User: What is the target?

Advisor: It is a protein from Clostridia containing an RNA polymerase sigma factor 70 region 4 type 2 domain, and the sequence here may be just one domain. The structures and changes in binding that follow are computational predictions, not experimental observations.

User: Here are the starting sequences.

Target: MKSGLNIDNEIIFFAYKFAYRLCGNRKAAEKLVEFSIEGHYKHCQDNSLLLLKGIWQEFVKYYGFIEFQEGAEVQKILLSLPVQLRCGVILKDIFKYDYEQIAQVLSITPQEVQKIVAQGRRRVVASRKMLTEETIKG

Starting minibinder: SPEERAEVERLLEEARRLAKEGDAESAYRLLQFVAENYGPSPALDEAGMQVLIAKGGESEAELDQAFAEFRRIVREHLGLDNV

Structure prediction before any mutation:
Amino acid sequence: MKSGLNIDNEIIFFAYKFAYRLCGNRKAAEKLVEFSIEGHYKHCQDNSLLLLKGIWQEFVKYYGFIEFQEGAEVQKILLSLPVQLRCGVILKDIFKYDYEQIAQVLSITPQEVQKIVAQGRRRVVASRKMLTEETIKG
Amino acid sequence: SPEERAEVERLLEEARRLAKEGDAESAYRLLQFVAENYGPSPALDEAGMQVLIAKGGESEAELDQAFAEFRRIVREHLGLDNV
């Protein structure tokens, strides 16, 4: 039976942007959003954090061991991070969530989120020298 | 020292401003100057991340196009048909 699922396009686009930043791959991001909406969003249609939590869980389960290498410079740098660090900096620095909100998505403590975000940022900045040479030329 | 902290904060804010104005090269050079002269810090790491994100603005157009294509899939598979 087809459900009367009533989802705002803005929420779907928001979820897609998160999934894309995790994967850097259009097809993987589409599948993550599709699976999460069908499996999770029905119960949380007015709570974007629960939708992001569902996407994160599906990503870890099905794509966490796959190394994607696509997208623009920012996306390639994000893809170079271990998945938990990647998710942390995406949520903090791109989506502007606070540590408690990110903790809900990642199912860890806010204190651990703080460490994850700091580690992710450190890796991005520490690798800057090699990427700067390629980026500036390109 | 309080003077060094104030100077670092000023330099990091200038780097963020340069990046938002589209001058990522100057922003990165300034961040490198801070790293070399004052050492690594959480504040430098945060500013560096902000500069990177500001530079990556071109990827939003890529996402808009990708979402337009994905909208068809959502309608087909999930039965969403909003106008």

What is the site like?

Advisor: It is largely helical. The binder's third helix runs from target Arg121 and Arg122, past hydrophobic Val74 and Ile94, to Ile12, Phe13 and Tyr16.

User: Trial 1 changes the binder's aspartate 64 to isoleucine and phenylalanine 67 to arginine, both in helix 3. What happens?

Advisor: This is a better predicted binder and becomes the running best. Phe67 lay against target Ile12, Phe13 and Tyr16, whereas Arg67 keeps only Phe13. Asp64 grazed that ring, and Ile64 has no lasting contact. The binder shifts, bringing its Ile73 against target Glu30, but the local contacts don't explain the gain.

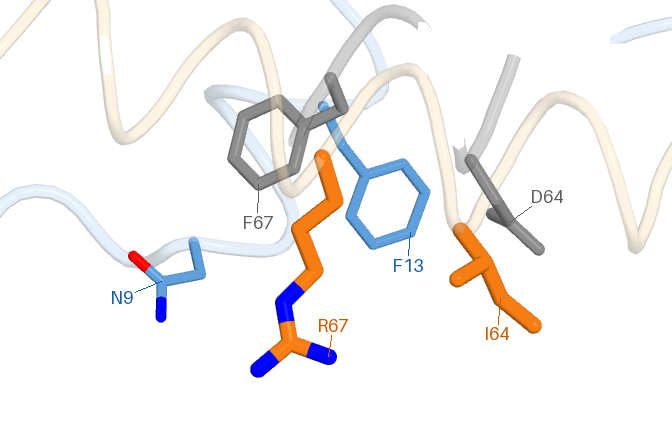
Phenylalanine 67 to arginine and aspartate 64 to isoleucine near target Asn9 and Phe13, with the old binder overlaid on the new pose, old side chains gray, new ones orange and target residues blue. Dashes in these pictures mark polar contacts in a single prediction; the discussion ignores those that don't recur across predictions.

User: Trial 2 takes loop proline 40 to asparagine and helix 3 arginine 71 to isoleucine.

Advisor: The pair is computed to be favorable, and both carry forward. Pro40 had no stable contact, but Asn40's amide hydrogen-bonds to target Arg122. Arg71 only brushed target Asn9, while hydrophobic Ile71 rests on Asn9 and Ile12. The pose moves again, and binder Glu60 forms a salt bridge with target Arg21. Either substitution could be responsible.

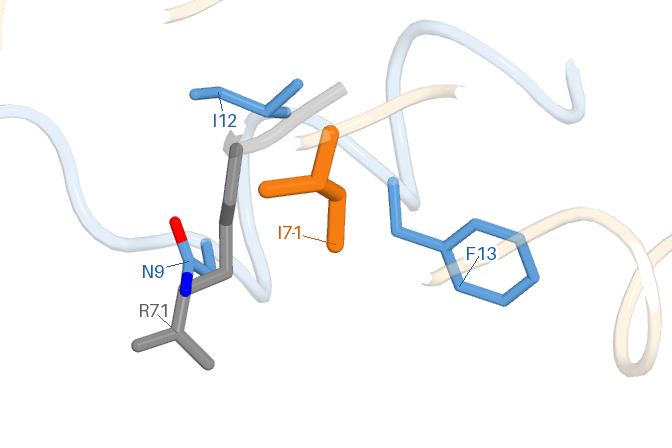
Arginine 71 to isoleucine, with target Asn9, Ile12 and Phe13.

User: What about trial 3, isoleucine 53 to arginine and glycine 56 to methionine, in helix 3?

Advisor: It is predicted to bind more tightly and becomes the running best. Arg53 gives up Ile53's contact with target Asp93 but stays on Ile94 and hydrogen-bonds to its backbone, despite the nearby positive Lys96. Gly56 hardly reached target Val74, whereas Met56 spans Arg21, Val74 and Ile94, plausibly filling empty space. Binder Tyr28 also settles onto target Val125 and Met130.

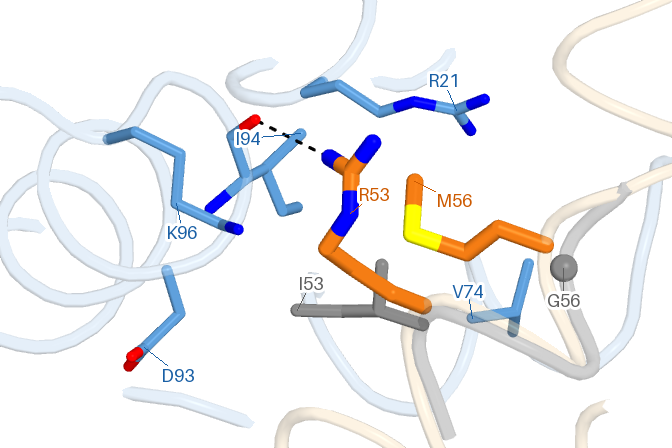
Isoleucine 53 to arginine and glycine 56 to methionine, with target Arg21, Val74, Asp93, Ile94 and Lys96.

User: Trial 4 stays in that helix: methionine 49 to leucine and glutamate 69 to valine.

Advisor: This is a much poorer predicted binder than the running best. Met49 lay against target Asp93, Arg121 and Val124, while Glu69 just skimmed Arg26. The variant has no reliable placement, so it is only an inference that branched leucine fits less well than flexible methionine.

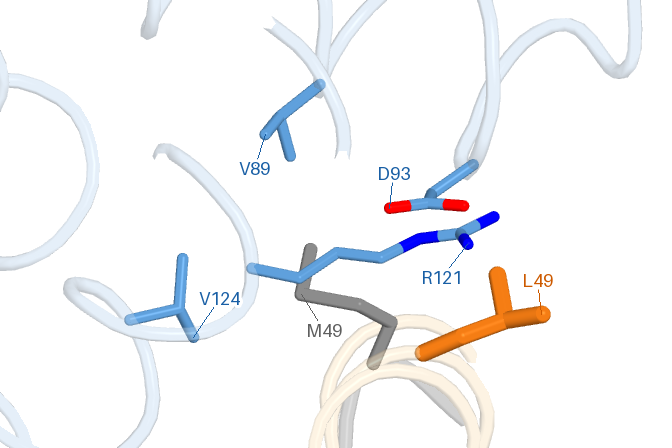
Methionine 49 to leucine, with target Val89, Asp93, Arg121 and Val124.

User: And trial 5, methionine 49 to glutamine with valine 74 to isoleucine, also in helix 3?

Advisor: It is predicted to bind far more weakly. Polar Gln49 hydrogen-bonds to target Asp93 but loses Val124. Binder Ile74 keeps target Ile12 and trades Glu34 for Glu30 and Val33. The pose shifts, and binder Tyr28 leaves target Val125 and Met130. Lost hydrophobic contact or added bulk could be the cause.

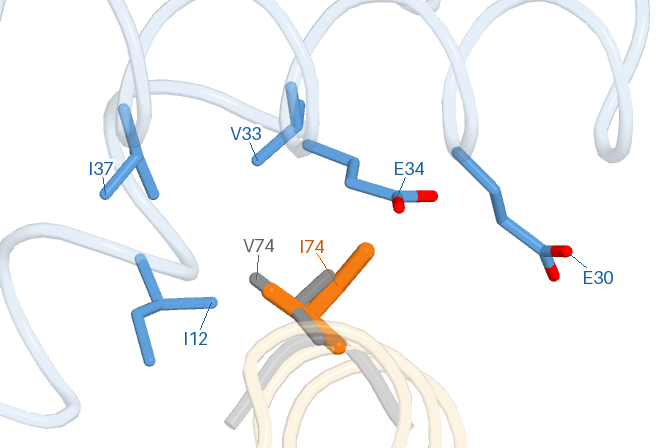
Valine 74 to isoleucine, with target Ile12, Glu30, Val33, Glu34 and Ile37.

User: Trial 6 makes aspartate 45 to glutamine and phenylalanine 70 to glutamate in the same helix.

Advisor: Together they are computed to be unfavorable. Neutral Gln45 loses Asp45's salt bridge to target Arg122. Phe70 covered target Ile12, Tyr16, Glu30 and Val33. Glu70 pairs with Arg26, but abandons Ile12 and Val33 and puts negative charge beside Glu30, probably a poor exchange.

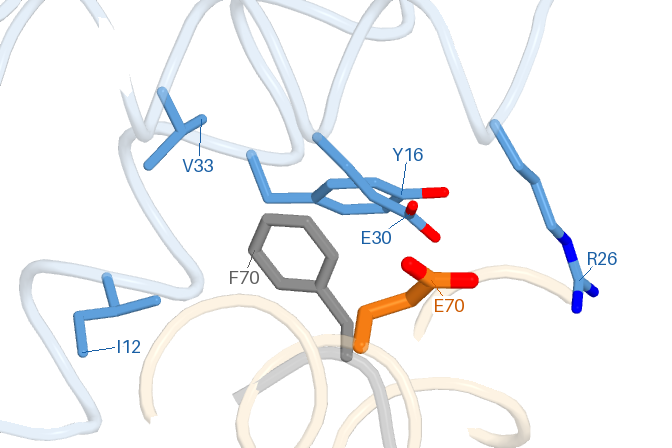
Phenylalanine 70 to glutamate, with target Ile12, Tyr16, Arg26, Glu30 and Val33.

User: How does trial 7 fare, with phenylalanine 70 to tyrosine and isoleucine 71 to phenylalanine?

Advisor: It is a far poorer predicted binder. In the running best, Phe70 fills its patch and Ile71 touches target Asn9. An added hydroxyl and a neighboring ring might crowd this stretch of helix 3, but the modelled complex is too uncertain to show that.

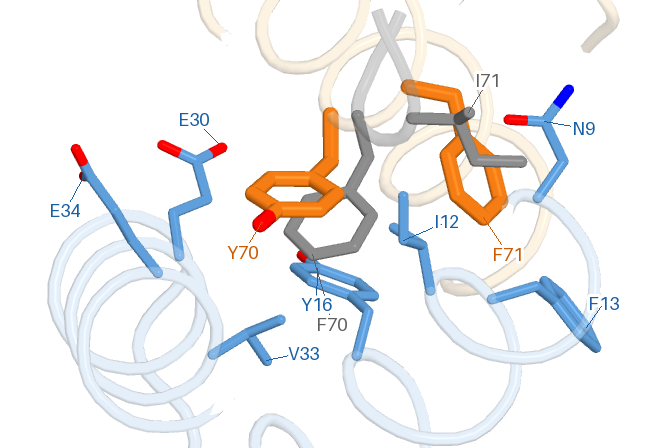
Phenylalanine 70 to tyrosine and isoleucine 71 to phenylalanine, with target Asn9, Ile12, Phe13 and Tyr16.

User: Trial 8 has arginine 53 to methionine and arginine 75 to glutamine, both on helix 3.

Advisor: The variant is predicted to bind more weakly. Met53 still touches target Ile94, but its side chain cannot donate the hydrogen bond to that backbone. Arg75 bonded to target Asn9 and the Ile7 backbone while leaning on Ile12, and shorter Gln75 keeps only Asn9. Arginine's reach and hydrogen-bond donors may matter at either position.

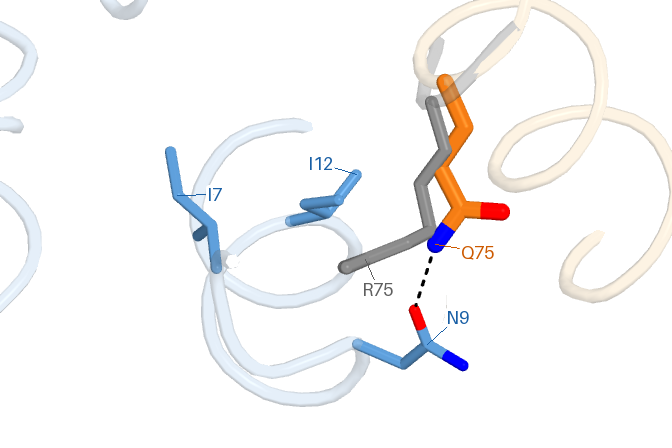
Arginine 75 to glutamine, with target Ile7, Asn9 and Ile12.

User: What of isoleucine 71 to tyrosine with valine 74 to isoleucine, in trial 9?

Advisor: They are computed to be strongly unfavorable. Tyr71 adds target Phe13 to the Asn9 contact, and binder Ile74 touches Ile12 and Glu34 as valine did. Farther away, binder Tyr28 and Val51 lose target Met130. Extra bulk may unseat the helix, though the local contacts don't account for the drop.

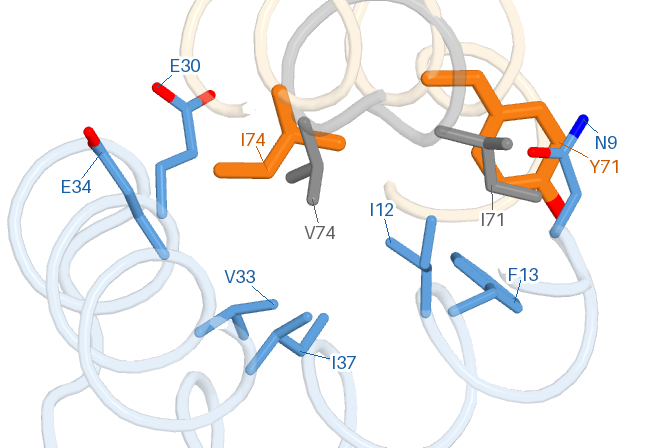
Valine 74 to isoleucine and isoleucine 71 to tyrosine, with target Asn9, Ile12, Phe13 and Glu34.

User: Trial 10 combines glutamate 25 to aspartate in helix 2 with glutamate 46 to methionine in helix 3.

Advisor: That gives a poorer predicted binder. Glu25 grazed target Thr132 and Thr135, and Asp25 sits more closely on Leu131 and Thr132. Uncharged Met46, however, scarcely meets target Arg121, with which Glu46 formed a salt bridge. That lost pairing is a plausible cost.

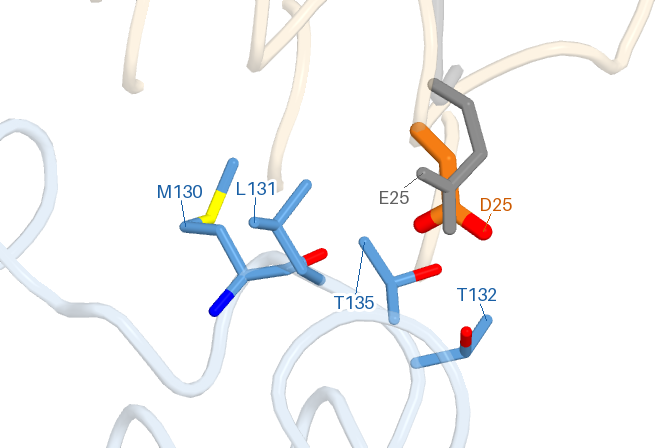
Glutamate 25 to aspartate, with target Met130, Leu131, Thr132 and Thr135.

User: And trial 11, glutamate 25 to isoleucine with helix 3 leucine 52 to methionine?

Advisor: Binding is predicted to be weaker. Ile25 only skims target Thr135. Met52 keeps Leu52's contacts with target Val74, Ile77 and Val124 but swaps Met130 for Leu78, and binder Val51 loses Met130 too. Leucine's shape may suit this hydrophobic patch better.

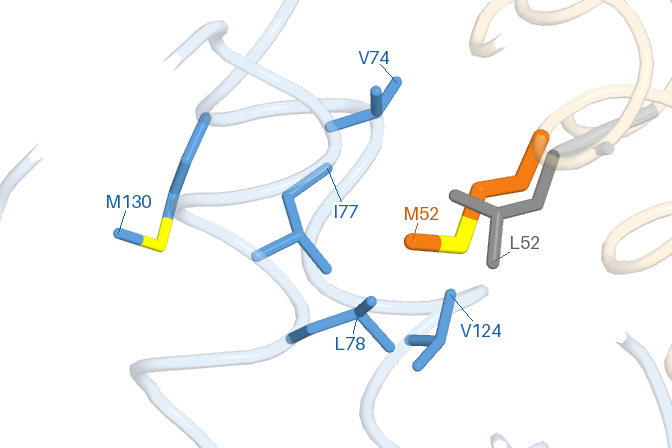
Leucine 52 to methionine, with target Val74, Ile77, Leu78, Val124 and Met130.

User: Trial 12 pairs arginine 67 to glutamine with phenylalanine 70 to tyrosine.

Advisor: It is predicted to bind much more weakly. Gln67 rests on target Phe13 as arginine did. Tyr70 keeps target Tyr16 and Glu30 but loses Ile12 and Val33, suggesting that a hydroxyl disturbs the ring's fit. That agrees with trial 7, although neither trial isolates it.

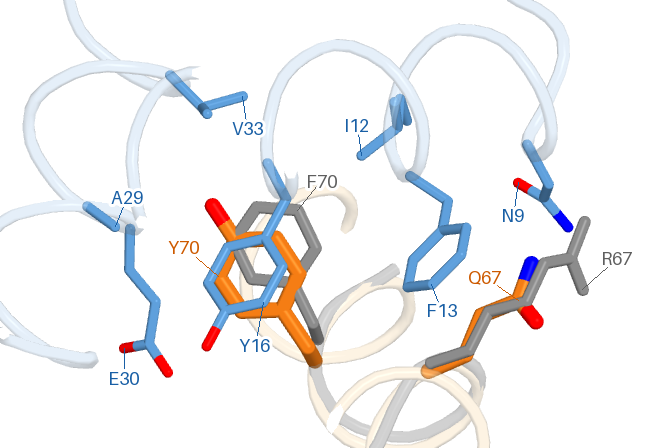
Phenylalanine 70 to tyrosine and arginine 67 to glutamine, with target Ile12, Phe13, Tyr16, Glu30 and Val33.

User: What comes of trial 13, glutamate 25 to tryptophan and arginine 29 to methionine, in helix 2?

Advisor: The result is a much poorer predicted binder. Trp25 merely grazes target Thr132, and Met29 loses Arg29's faint contact with Leu131 and Thr135. Such marginal contacts explain little, but neighboring binder Tyr28 loses its hold on target Val125, so the effect may be indirect.

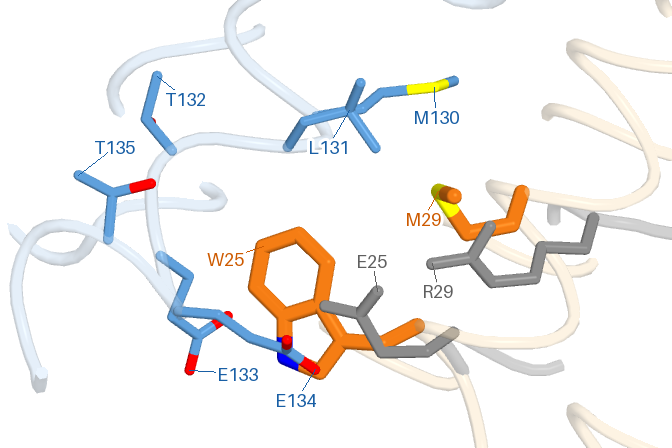
Glutamate 25 to tryptophan and arginine 29 to methionine, with target Leu131, Thr132 and Thr135.

User: Trial 14 swaps charges in helix 3: arginine 53 to glutamate and glutamate 60 to arginine.

Advisor: The swap is computed to be highly unfavorable. Arg53 bonded to the target's Ile94 backbone, and Glu60 paired with target Arg21. No dependable pose emerges, but glutamate cannot donate that bond, and Arg60 would presumably repel Arg21.

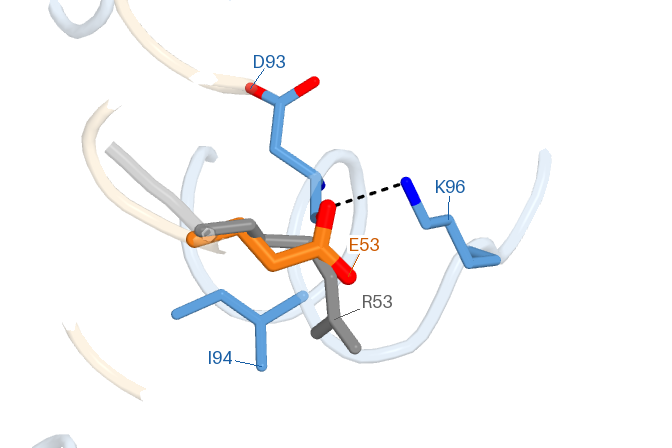
Arginine 53 to glutamate, with target Asp93, Ile94 and Lys96.

User: How about trial 15, glutamate 25 to methionine and arginine 75 to tryptophan?

Advisor: It is predicted to bind far more weakly. The new contacts are unknown because the binder's placement is uncertain. Glu25 had little contact to lose, while a rigid tryptophan seems unlikely to reproduce Arg75's hydrogen bonds to target Ile7 and Asn9.

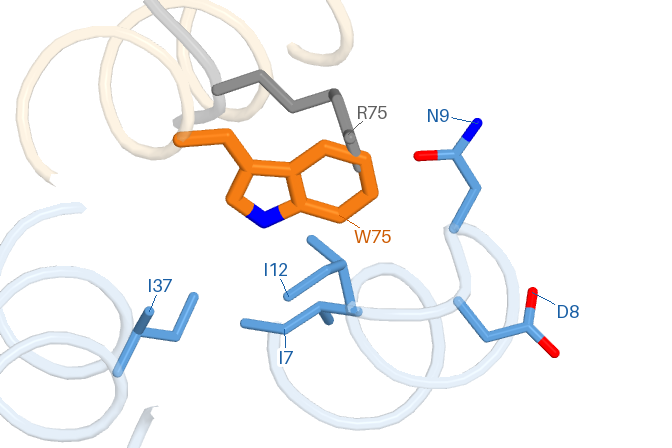
Arginine 75 to tryptophan, with target Ile7, Asp8, Asn9, Ile12 and Ile37.

User: Trial 16 is methionine 56 to glycine and leucine 63 to alanine, in helix 3.

Advisor: This is a far poorer predicted binder. Met56 bridged target Arg21, Val74 and Ile94, and Leu63 lay against Tyr16 and Tyr20. Trimming both probably strips hydrophobic surface from the middle of the interface, though there is no trustworthy pose to confirm it.

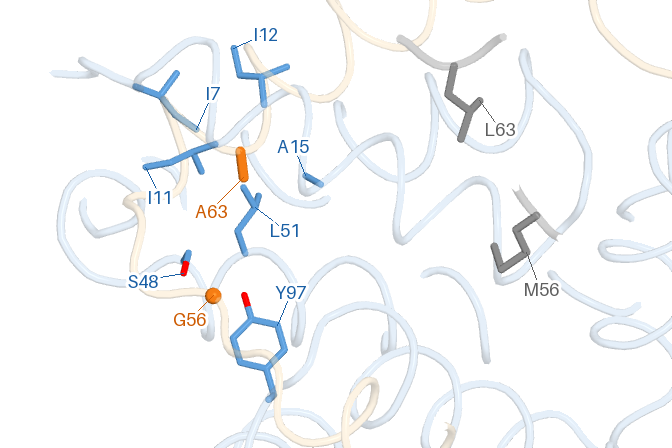
Leucine 63 to alanine and methionine 56 to glycine, overlaid on the earlier design's pose, with target Ile7, Ile11, Ile12, Ala15, Ser48, Leu51 and Tyr97.

User: And trial 17, leucine 52 to alanine and glutamate 69 to arginine, in that same helix?

Advisor: These are computed to be very unfavorable. Small Ala52 loses target Ile77 and Met130 and hardly reaches Val74 and Val124. Arg69 replaces a glancing contact with target Arg26 with a salt bridge to Glu30, but that apparently cannot offset the lost packing. Binder Glu46 also loses its bridge to target Arg121.

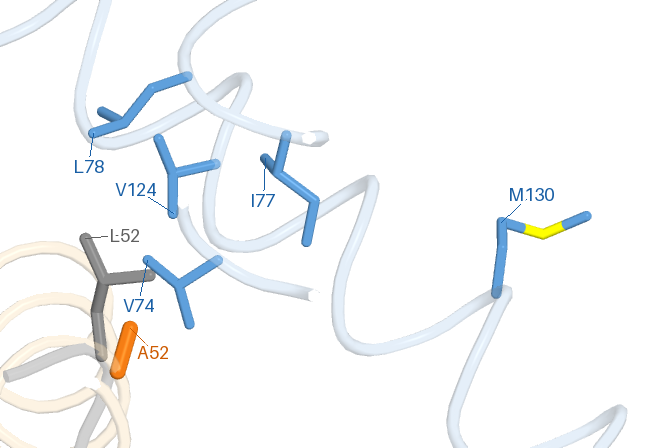
Leucine 52 to alanine, with target Val74, Ile77, Leu78, Val124 and Met130.

User: Which design is best overall?

Advisor: The trial 3 design, which carries Asn40, Arg53, Met56, Ile64, Arg67 and Ile71. It is a far better predicted binder than the start, with a confidently modelled interface.

Final sequence: SPEERAEVERLLEEARRLAKEGDAESAYRLLQFVAENYGNSPALDEAGMQVLRAKMGESEAELIQARAEFIRIVREHLGLDNV

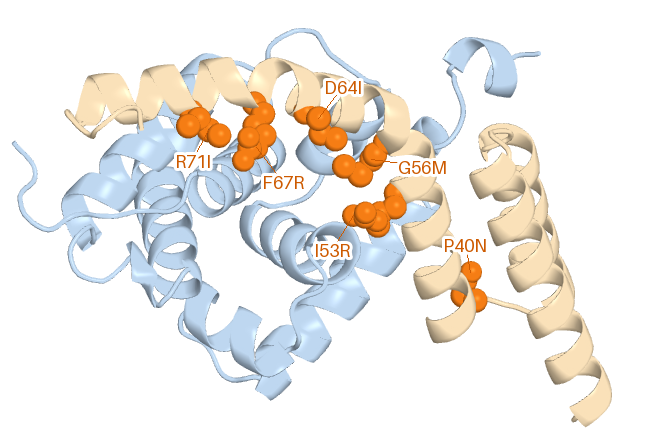
The final complex, with the target pale blue, the binder pale orange and side chains that differ from the start as orange spheres.

User: What does this target want from a binder?

Advisor: Every trial changes two residues, so individual roles are inferred. The predictions favor a well-fitted hydrophobic face on helix 3. Binder Met49, Leu52 and Met56 cover the region around target Val74, Ile94 and Val124. Binder Leu63 meets target Tyr16 and Tyr20, while Phe70, Ile71 and a small Val74 sit around target Asn9, Ile12 and Val33. From helix 2, binder Tyr28 holds target Val125 and Met130.

Around that face, they favor acidic binder residues at 45, 46 and 60, opposite target Arg122, Arg121 and Arg21. Binder Asn40 adds a hydrogen bond to target Arg122, and long arginines at 53 and 75 reach the target backbone.

They disfavor shrinking binder positions 52, 56 and 63, replacing Met49, adding polarity at 70, placing rings at 71 or 75, enlarging 74, and removing or reversing the paired charges. In these predictions, a new salt bridge does not rescue a design that gives up hydrophobic packing.